The target is a DUF2249 domain-containing protein from Actinomycetes.

Target sequence: MKNLSILRRNTVMSLPISEKKGGCGCGHHNETPTLDARDLSPAIRHGAILGAIGQLQSGSSMDLIAPHNPLPLLEQVYELFGASVEITYVSEDPWTLNFAKS

Starting nanobody, numbered sequentially along the chain: QVQLQESGGGLVQAGGSLRLSCAASGNIDDILRMGWYRQAPGKEREFVASISHDGSTKYADSVKGRFTISRDNAKNTVYLQMNSLKPEDTAVYYCAVRVVRRSSRSPVGEYWGQGTQVTVSS

Predicted complex (target, then binder):
């Protein structure tokens, strides 16, 4: 009657977000947190991206991978956060941008 | 750099029409929004109209139904058709653009024209 499914129900699967790995916190970081929006449903993509940017702590940053040059998003970030979020184009294939919270 | 060339201002009688133009040139990768602001003597600069990259428009309440904003993407030019002009429309009109310059340290920026005078006589 009971089987492995009980043990699996809670792990059906929070999707982990990539995080910095440093161990010491000395500023020697191996990676920047990355949100790949190409994996997100269009219905939630915009809100998920803005939510992630909005939750950045001062001095932190994140990368976004987008399916297209995200011009509508950039205008929203500019209007919502102004100078508190610095935008940088990292690459264009795939479209990759960095958002840094001051 | 980004340069803005404004034209089309002048003197017109109340009830008349003018068409303003603003051409953006220079090192521009994308235009997010183009628009018009105005400043009358003794007043603060106020929003008039804007048009976004997707063609969506916004207008100040004071100009709705009288002014029409449009753009020509091939020329990076925004237009403001001003009809049924009133003496209270008298102001210096400024073109403003919000652009992306992908290689810039701060890639989203705003640029302003020098302004063009519109005078509406009674």
């Amino acid at each position: 009657m009971k089987n492995l499914s009980i043990l699996r129900r809670n792990t059906v699967m929070s999707l982990p977000i990539s995080e910095k790995k440093g161990g010491c916190g000395c500023g020697h970081h191996n990676e920047t947190p990355t949100l790949d929006a190409r994996d997100l449903s269009p219905a939630i993509r915009h809100g998920a991206i803005l939510g992630a940017i909005g939750q950045l702590q001062s001095g932190s940053s994140m990368d976004l991978i987008a399916p297209h040059n995200p011009l509508p998003l950039l205008e929203q970030v500019y209007e919502l956060f102004g100078a508190s979020v610095e935008i940088t184009y990292v690459s264009e294939d795939p479209w990759t941008l960095n958002f840094a919270k001051s | 750099q980004v340069q803005l060339q404004e034209s089309g201002g002048g003197l017109v009688q109340a009830g008349g029409s003018l068409r303003l133009s603003c051409a953006a040139s220079g090192n521009i990768d994308d235009i997010l929004r183009m628009g018009w602001y105005r400043q009358a003597p003794g007043k603060e600069r106020e929003f008039v109209a804007s048009i976004s990259h997707d063609g969506s428009t916004k207008y100040a309440d004071s100009v709705k139904g009288r002014f029409t904003i449009s753009r020509d993407n091939a020329k990076n030019t925004v237009y403001l058709q001003m009809n049924s002009l009133k003496p209270e429309d008298t102001a210096v009109y400024y073109c403003a653009v919000r652009v992306v310059r992908r290689s810039s340290r701060s890639p989203v920026g705003e640029y302003w024209g020098q302004g063009t005078q519109v005078t509406v006589s009674s």

All structures and effects on binding described here are computed predictions, not measurements.

The first mutant, Arg105Pro in the binder's CDR3, is predicted to be harmless but no improvement. Arg105 only grazes target Glu86 and Ile87, and proline makes similarly faint contact with target Ile87 and Thr88, which suggests that this side chain contributes little. Binder Asp30 loses its hydrogen bond to target Asn69 at no evident net cost. The starting design remains the baseline.

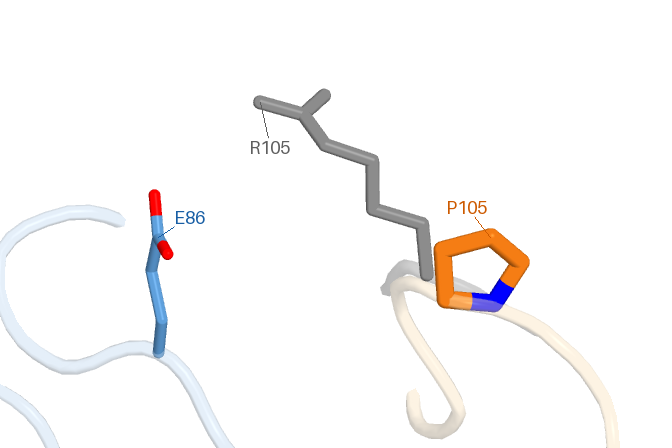
Arg105Pro near target Glu86, with the old side chain in gray, the new one in orange and the target in blue. The close-ups each come from a single predicted structure, whose polar contacts are dashed; the text follows the consensus of the predictions, so the two can differ.

Pairing Leu32Met in CDR1 with Ser106Asn in CDR3 is predicted to improve binding. Leu32 rests against Leu71 and Glu75 on a target helix, and methionine keeps these contacts while also reaching target Leu74. Neither serine nor asparagine at 106 engages the target consistently. The longer, flexible methionine is thus the likelier source of the gain, although the swaps are not tested separately. Both enter the baseline.

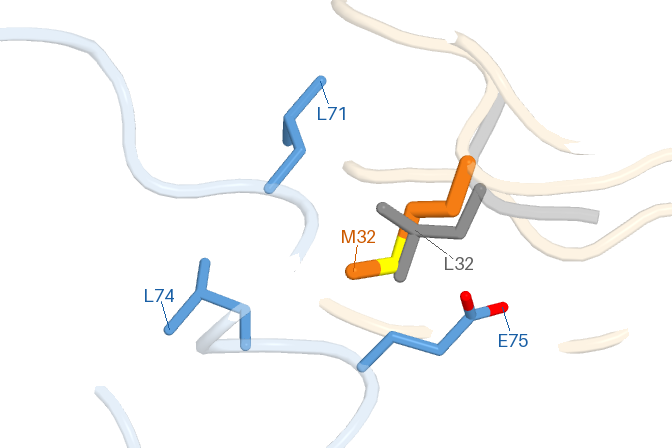
Leu32Met with target Leu71, Leu74 and Glu75.

The CDR1 swap Asp30Tyr is computed to be strongly unfavorable. Aspartate hydrogen-bonds to target Asn69 and touches Leu71, whereas tyrosine lies against both without the bond. In CDR3, Asn106 gains contacts with target Glu86 and Ile87, but Arg102 parts from target Trp95. The bulky ring may fit this site poorly, with effects that spread beyond its own loop.

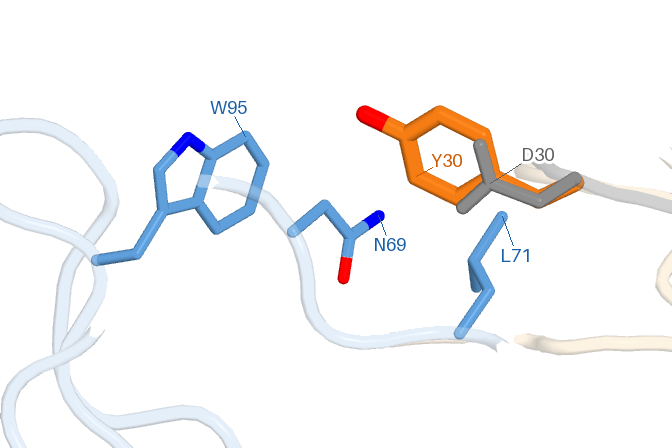
Asp30Tyr with target Asn69, Leu71 and Trp95.

A mutant carrying Arg98Tyr and Arg102Trp, both in CDR3, is expected to be a much weaker binder. In the baseline, Arg98 forms salt bridges with target Glu75 and Glu79, while Arg102 pairs with target Glu92 and lies against Tyr89 and Trp95. The mutant cannot be placed reliably on the target, so its contacts are unknown. Lost positive charge or added bulk could be responsible.

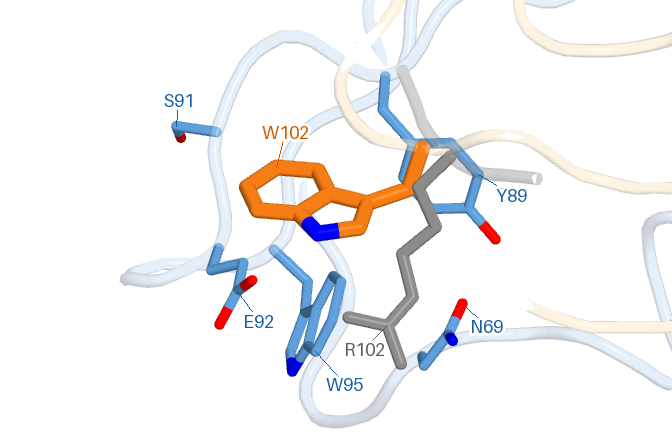
Arg102Trp with target Asn69, Tyr89, Ser91, Glu92 and Trp95.

Together, the CDR3 swaps Pro107Ser and Glu110Tyr are predicted to impair binding. Pro107 sits against Ile87 and Tyr89 on a target strand; serine keeps the Tyr89 contact and hydrogen-bonds to the backbone of both residues. However, Tyr110 only brushes target Tyr78, against which Glu110 rests in the baseline, and binder Val108 leaves that ring for target Ile87. Poorer coverage of Tyr78 may outweigh the new bonds.

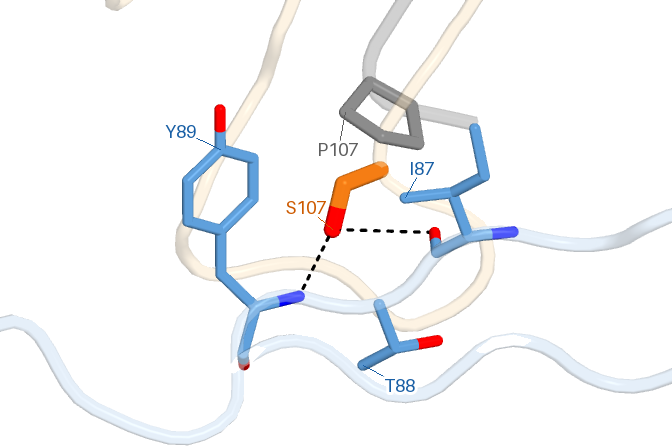
Pro107Ser with target Ile87, Thr88 and Tyr89.

On its own, Arg33Tyr in CDR1 is predicted to be very harmful. Arg33 lies against target Glu75 and forms a salt bridge with it, but the neutral tyrosine hardly reaches that residue. Binder Met32 also loses target Leu71, and binder Glu110 loses target Tyr78. The charge pair probably helps to anchor the nanobody on the helix.

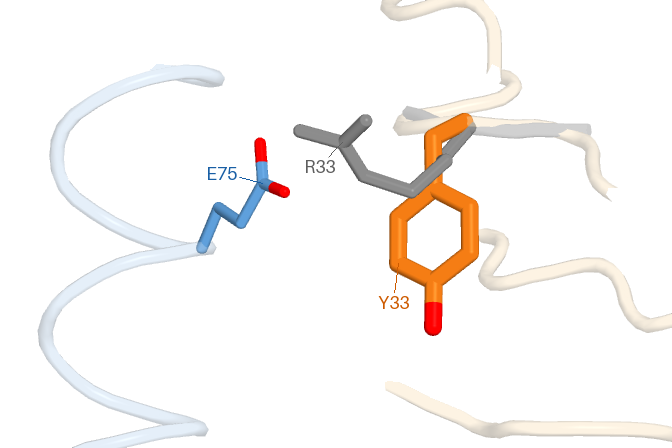
Arg33Tyr beside target Glu75.

Met32Glu in CDR1, made with Arg105Pro in CDR3, is predicted to impair binding severely. Baseline Met32 touches target Leu71, Leu74 and Glu75, but the mutant has no dependable modelled position to compare with it. Since Arg105Pro is predicted to be harmless in the starting design, suspicion falls on the glutamate, which would bring a negative charge next to two leucines and an acidic side chain.

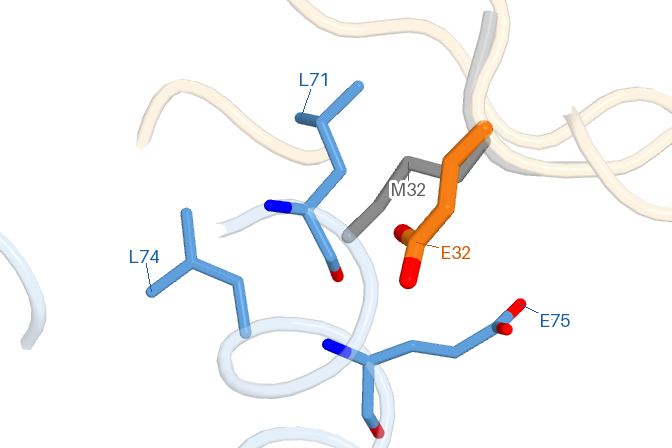
Met32Glu laid onto the baseline's pose, with target Leu71, Leu74 and Glu75.

Combining Arg33Asn with the CDR2 swap His53Trp is computed to be highly unfavorable. Asparagine, short and uncharged, makes only marginal contact with target Glu75. His53 touches target Leu71 and Pro72, while the larger tryptophan retains only Pro72. The tryptophan's share of the effect is unknown, but the result agrees with Arg33Tyr in pointing to a need for the Arg33 salt bridge.

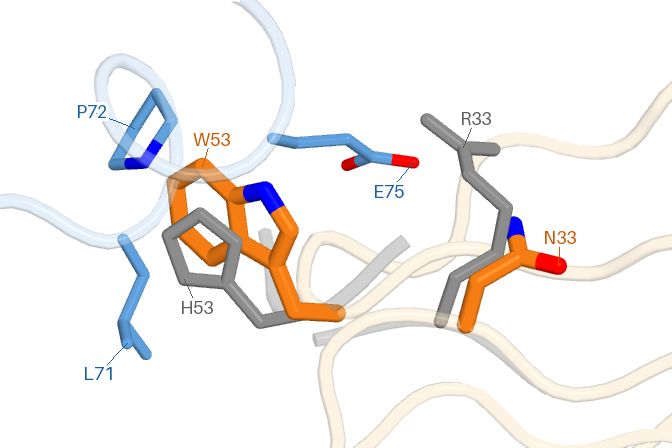
His53Trp and Arg33Asn with target Leu71, Pro72 and Glu75.

The CDR3 mutant with Arg102Lys and Val108Met is expected to be a far weaker binder. Lysine preserves the salt bridge to target Glu92 and the contacts with Tyr89 and Trp95, though it lies less closely along Glu92. Methionine stays on target Tyr78, as valine does, and adds target Leu74. These modest changes do not explain so large a loss.

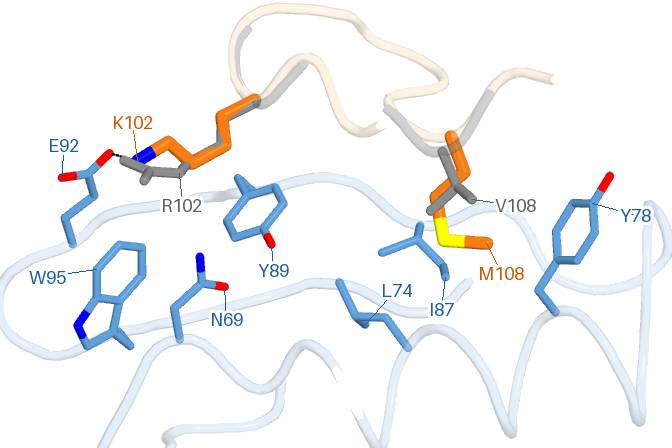
Arg102Lys and Val108Met with target Asn69, Leu74, Tyr78, Ile87, Tyr89, Glu92 and Trp95.

Arg98Asp together with Arg102Tyr is predicted to be very harmful. Asp98 has no lasting contact with the target, and its charge may be repelled by target Glu75 and Glu79, the arginine's former partners. Tyr102 still lies against target Tyr89, Glu92 and Trp95 and hydrogen-bonds to Asn69, but it cannot form a salt bridge. The nanobody shifts on the target, and new hydrogen bonds from binder Ser52 and Asn106 apparently do not compensate.

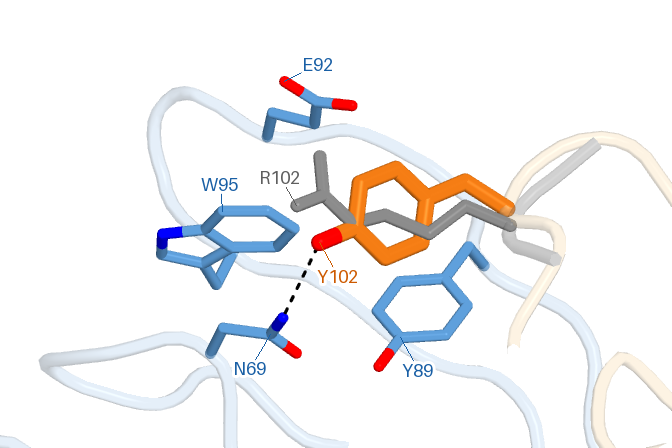
Arg102Tyr with target Asn69, Tyr89, Glu92 and Trp95.

The single CDR3 swap Pro107Ala is computed to be favorable. Alanine retains proline's contact with target Tyr89 and exchanges its packing against target Ile87 for a hydrogen bond between the two backbones. Unlike proline, alanine has a backbone NH, which plausibly lets the loop pair with the target strand. Binder Asn106 now touches target Glu86, while Met32 gives up target Leu71. The swap joins Leu32Met and Ser106Asn in the baseline.

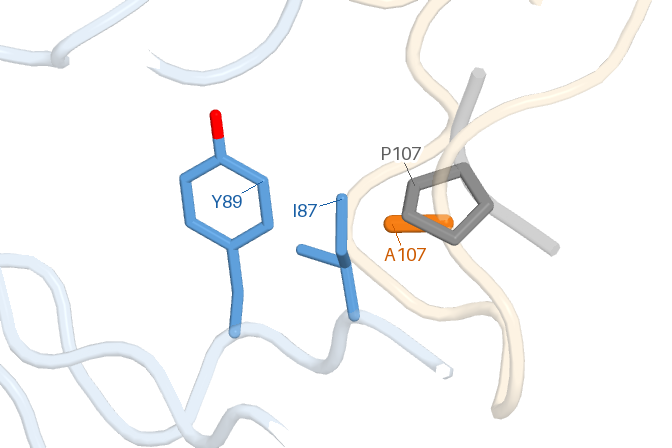
Pro107Ala with target Ile87 and Tyr89.

Val100Phe, also in CDR3, is predicted to impair binding greatly. Valine touches only target Tyr89, whereas phenylalanine also reaches target Leu71 and Leu74. Binder Glu110 gains a hydrogen bond to target Tyr78, and binder Asp30 loses its bond to target Asn69. The contacts offer no clear cause, though the large ring may crowd the space between the target's helix and strand.

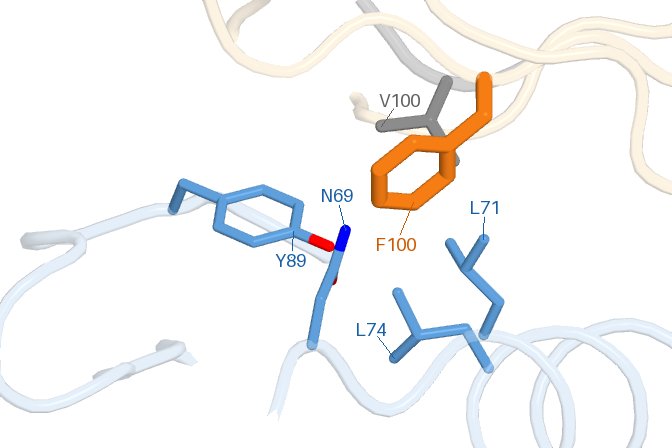
Val100Phe with target Asn69, Leu71, Leu74 and Tyr89.

A mutant with Asp30Tyr and Asn106His is expected to be a weaker binder. His106 keeps asparagine's contact with target Glu86 and adds a hydrogen bond to it, but Tyr30 loses target Asn69 and holds only Leu71. Binder His53 also comes away from target Leu71 and Pro72. Given its predicted effect alone, the tyrosine is the likelier cause, perhaps by loosening the fit on the helix.

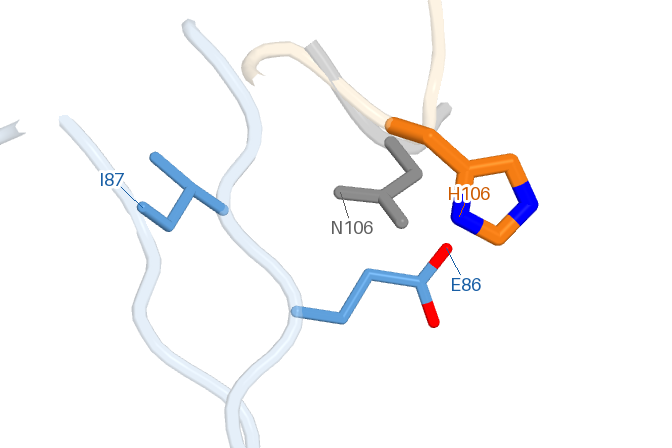
Asn106His with target Glu86 and Ile87.

The pair Arg98Val and Asn106Thr is computed to be roughly neutral. Valine keeps arginine's contact with target Tyr78 but forfeits the salt bridges to Glu75 and Glu79. Thr106 hydrogen-bonds to target Glu86, binder Ser52 bonds to target Glu75, and binder Ala107 and Val108 settle against target Ile87. Either these gains offset the loss or the Arg98 salt bridges matter less than they appear to. Neither swap is carried forward.

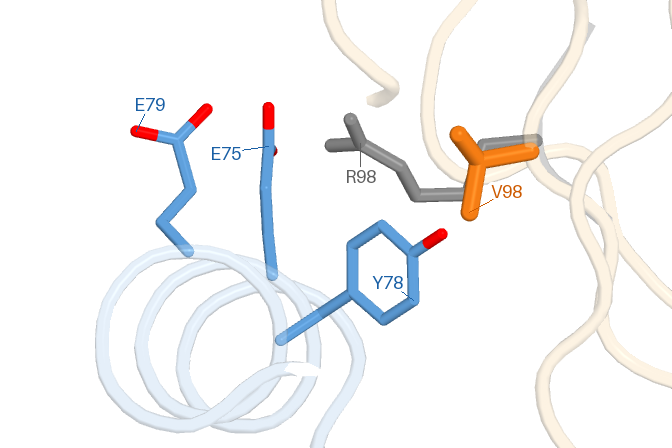
Arg98Val with target Glu75, Tyr78 and Glu79.

Arg102Lys combined with Asn106Phe is predicted to be harmful. Lysine reproduces arginine's contacts with target Tyr89, Glu92 and Trp95, and phenylalanine rests on target Glu86 as asparagine does, so the contacts leave the result unexplained. Both mutants containing Lys102 are computed to be unfavorable, which hints that arginine's flat guanidinium group suits this aromatic site better, but neither isolates the swap.

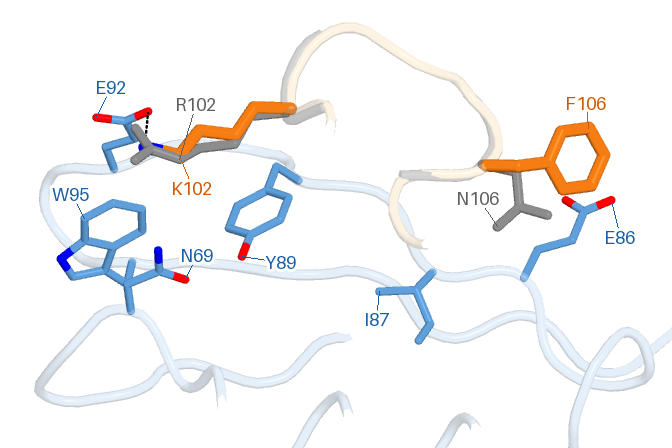
Arg102Lys and Asn106Phe with target Asn69, Glu86, Ile87, Tyr89, Glu92 and Trp95.

The CDR3 swap Arg101Gln is predicted to leave binding essentially unchanged. Neither side chain makes sustained contact with the target, which probably explains why this charge can be spared. Binder Asn106 gains a hydrogen bond to the backbone of target Ile87 without evident benefit, and the baseline keeps Arg101.

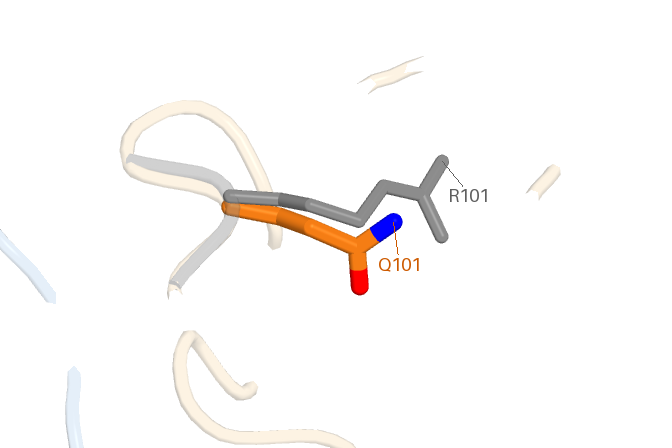
Arg101Gln, with no target residue near enough to be drawn.

Ala107Gly is computed to be unfavorable. Glycine preserves the backbone hydrogen bond to target Ile87 but, lacking a methyl group, loses the contact with target Tyr89. New hydrogen bonds from binder Asn106 to target Ile87 and Thr88 do not make up the difference. The missing contact and a more flexible loop may both contribute.

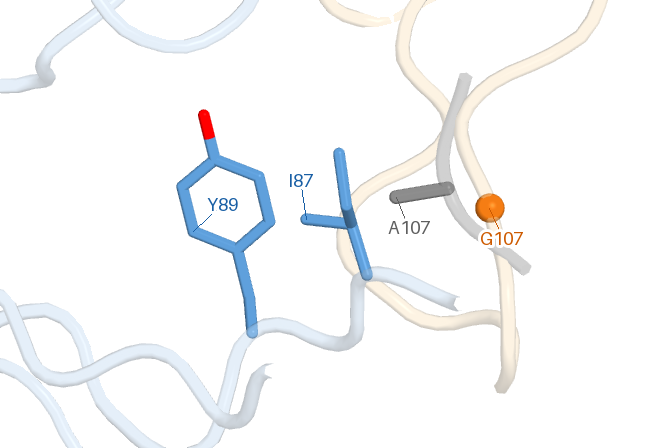
Ala107Gly with target Ile87 and Tyr89.

The best design overall carries Leu32Met, Ser106Asn and Pro107Ala. It is expected to be a much stronger binder than the starting nanobody, and its interface is modelled with confidence.

Final sequence: QVQLQESGGGLVQAGGSLRLSCAASGNIDDIMRMGWYRQAPGKEREFVASISHDGSTKYADSVKGRFTISRDNAKNTVYLQMNSLKPEDTAVYYCAVRVVRRSSRNAVGEYWGQGTQVTVSS

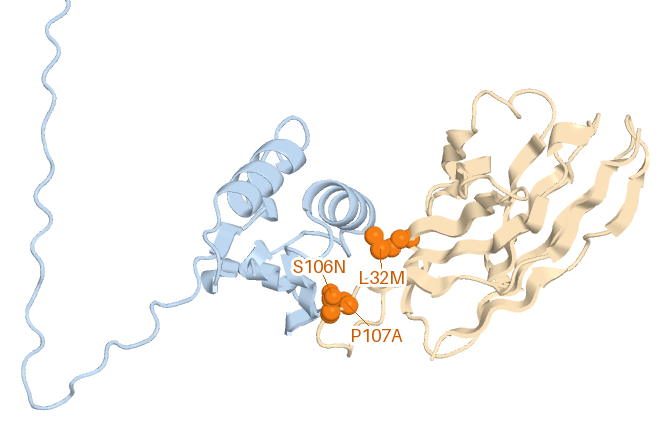
The final complex, with the target in pale blue, the binder in pale orange and the side chains that differ from the start as orange spheres.

The predictions favor a binder that holds both the target's helix around Glu75 and its strand around Tyr89. On the helix, they favor a flexible hydrophobic methionine at binder position 32 to reach target Leu74, and arginine at 33 to pair with target Glu75. Binder Arg98 and Val108 cover target Tyr78, although valine at 98 is tolerated alongside Thr106. On the strand, alanine is the best residue tried at binder position 107, combining a backbone bond to target Ile87 with a contact on Tyr89. Compact Val100 and Arg102, which pairs with target Glu92 beside Trp95, are best retained, as is the small, polar Asp30 next to target Asn69. Binder positions 101 and 105 appear more forgiving.

The predictions argue against tyrosine at binder positions 30 and 33, phenylalanine at 100 and glycine at 107. With less certainty, because the swaps come in pairs, they also disfavor acidic residues at 32 or 98 and each replacement tried for Arg102. Additional contacts from a larger side chain are not, by themselves, a sign of better predicted binding.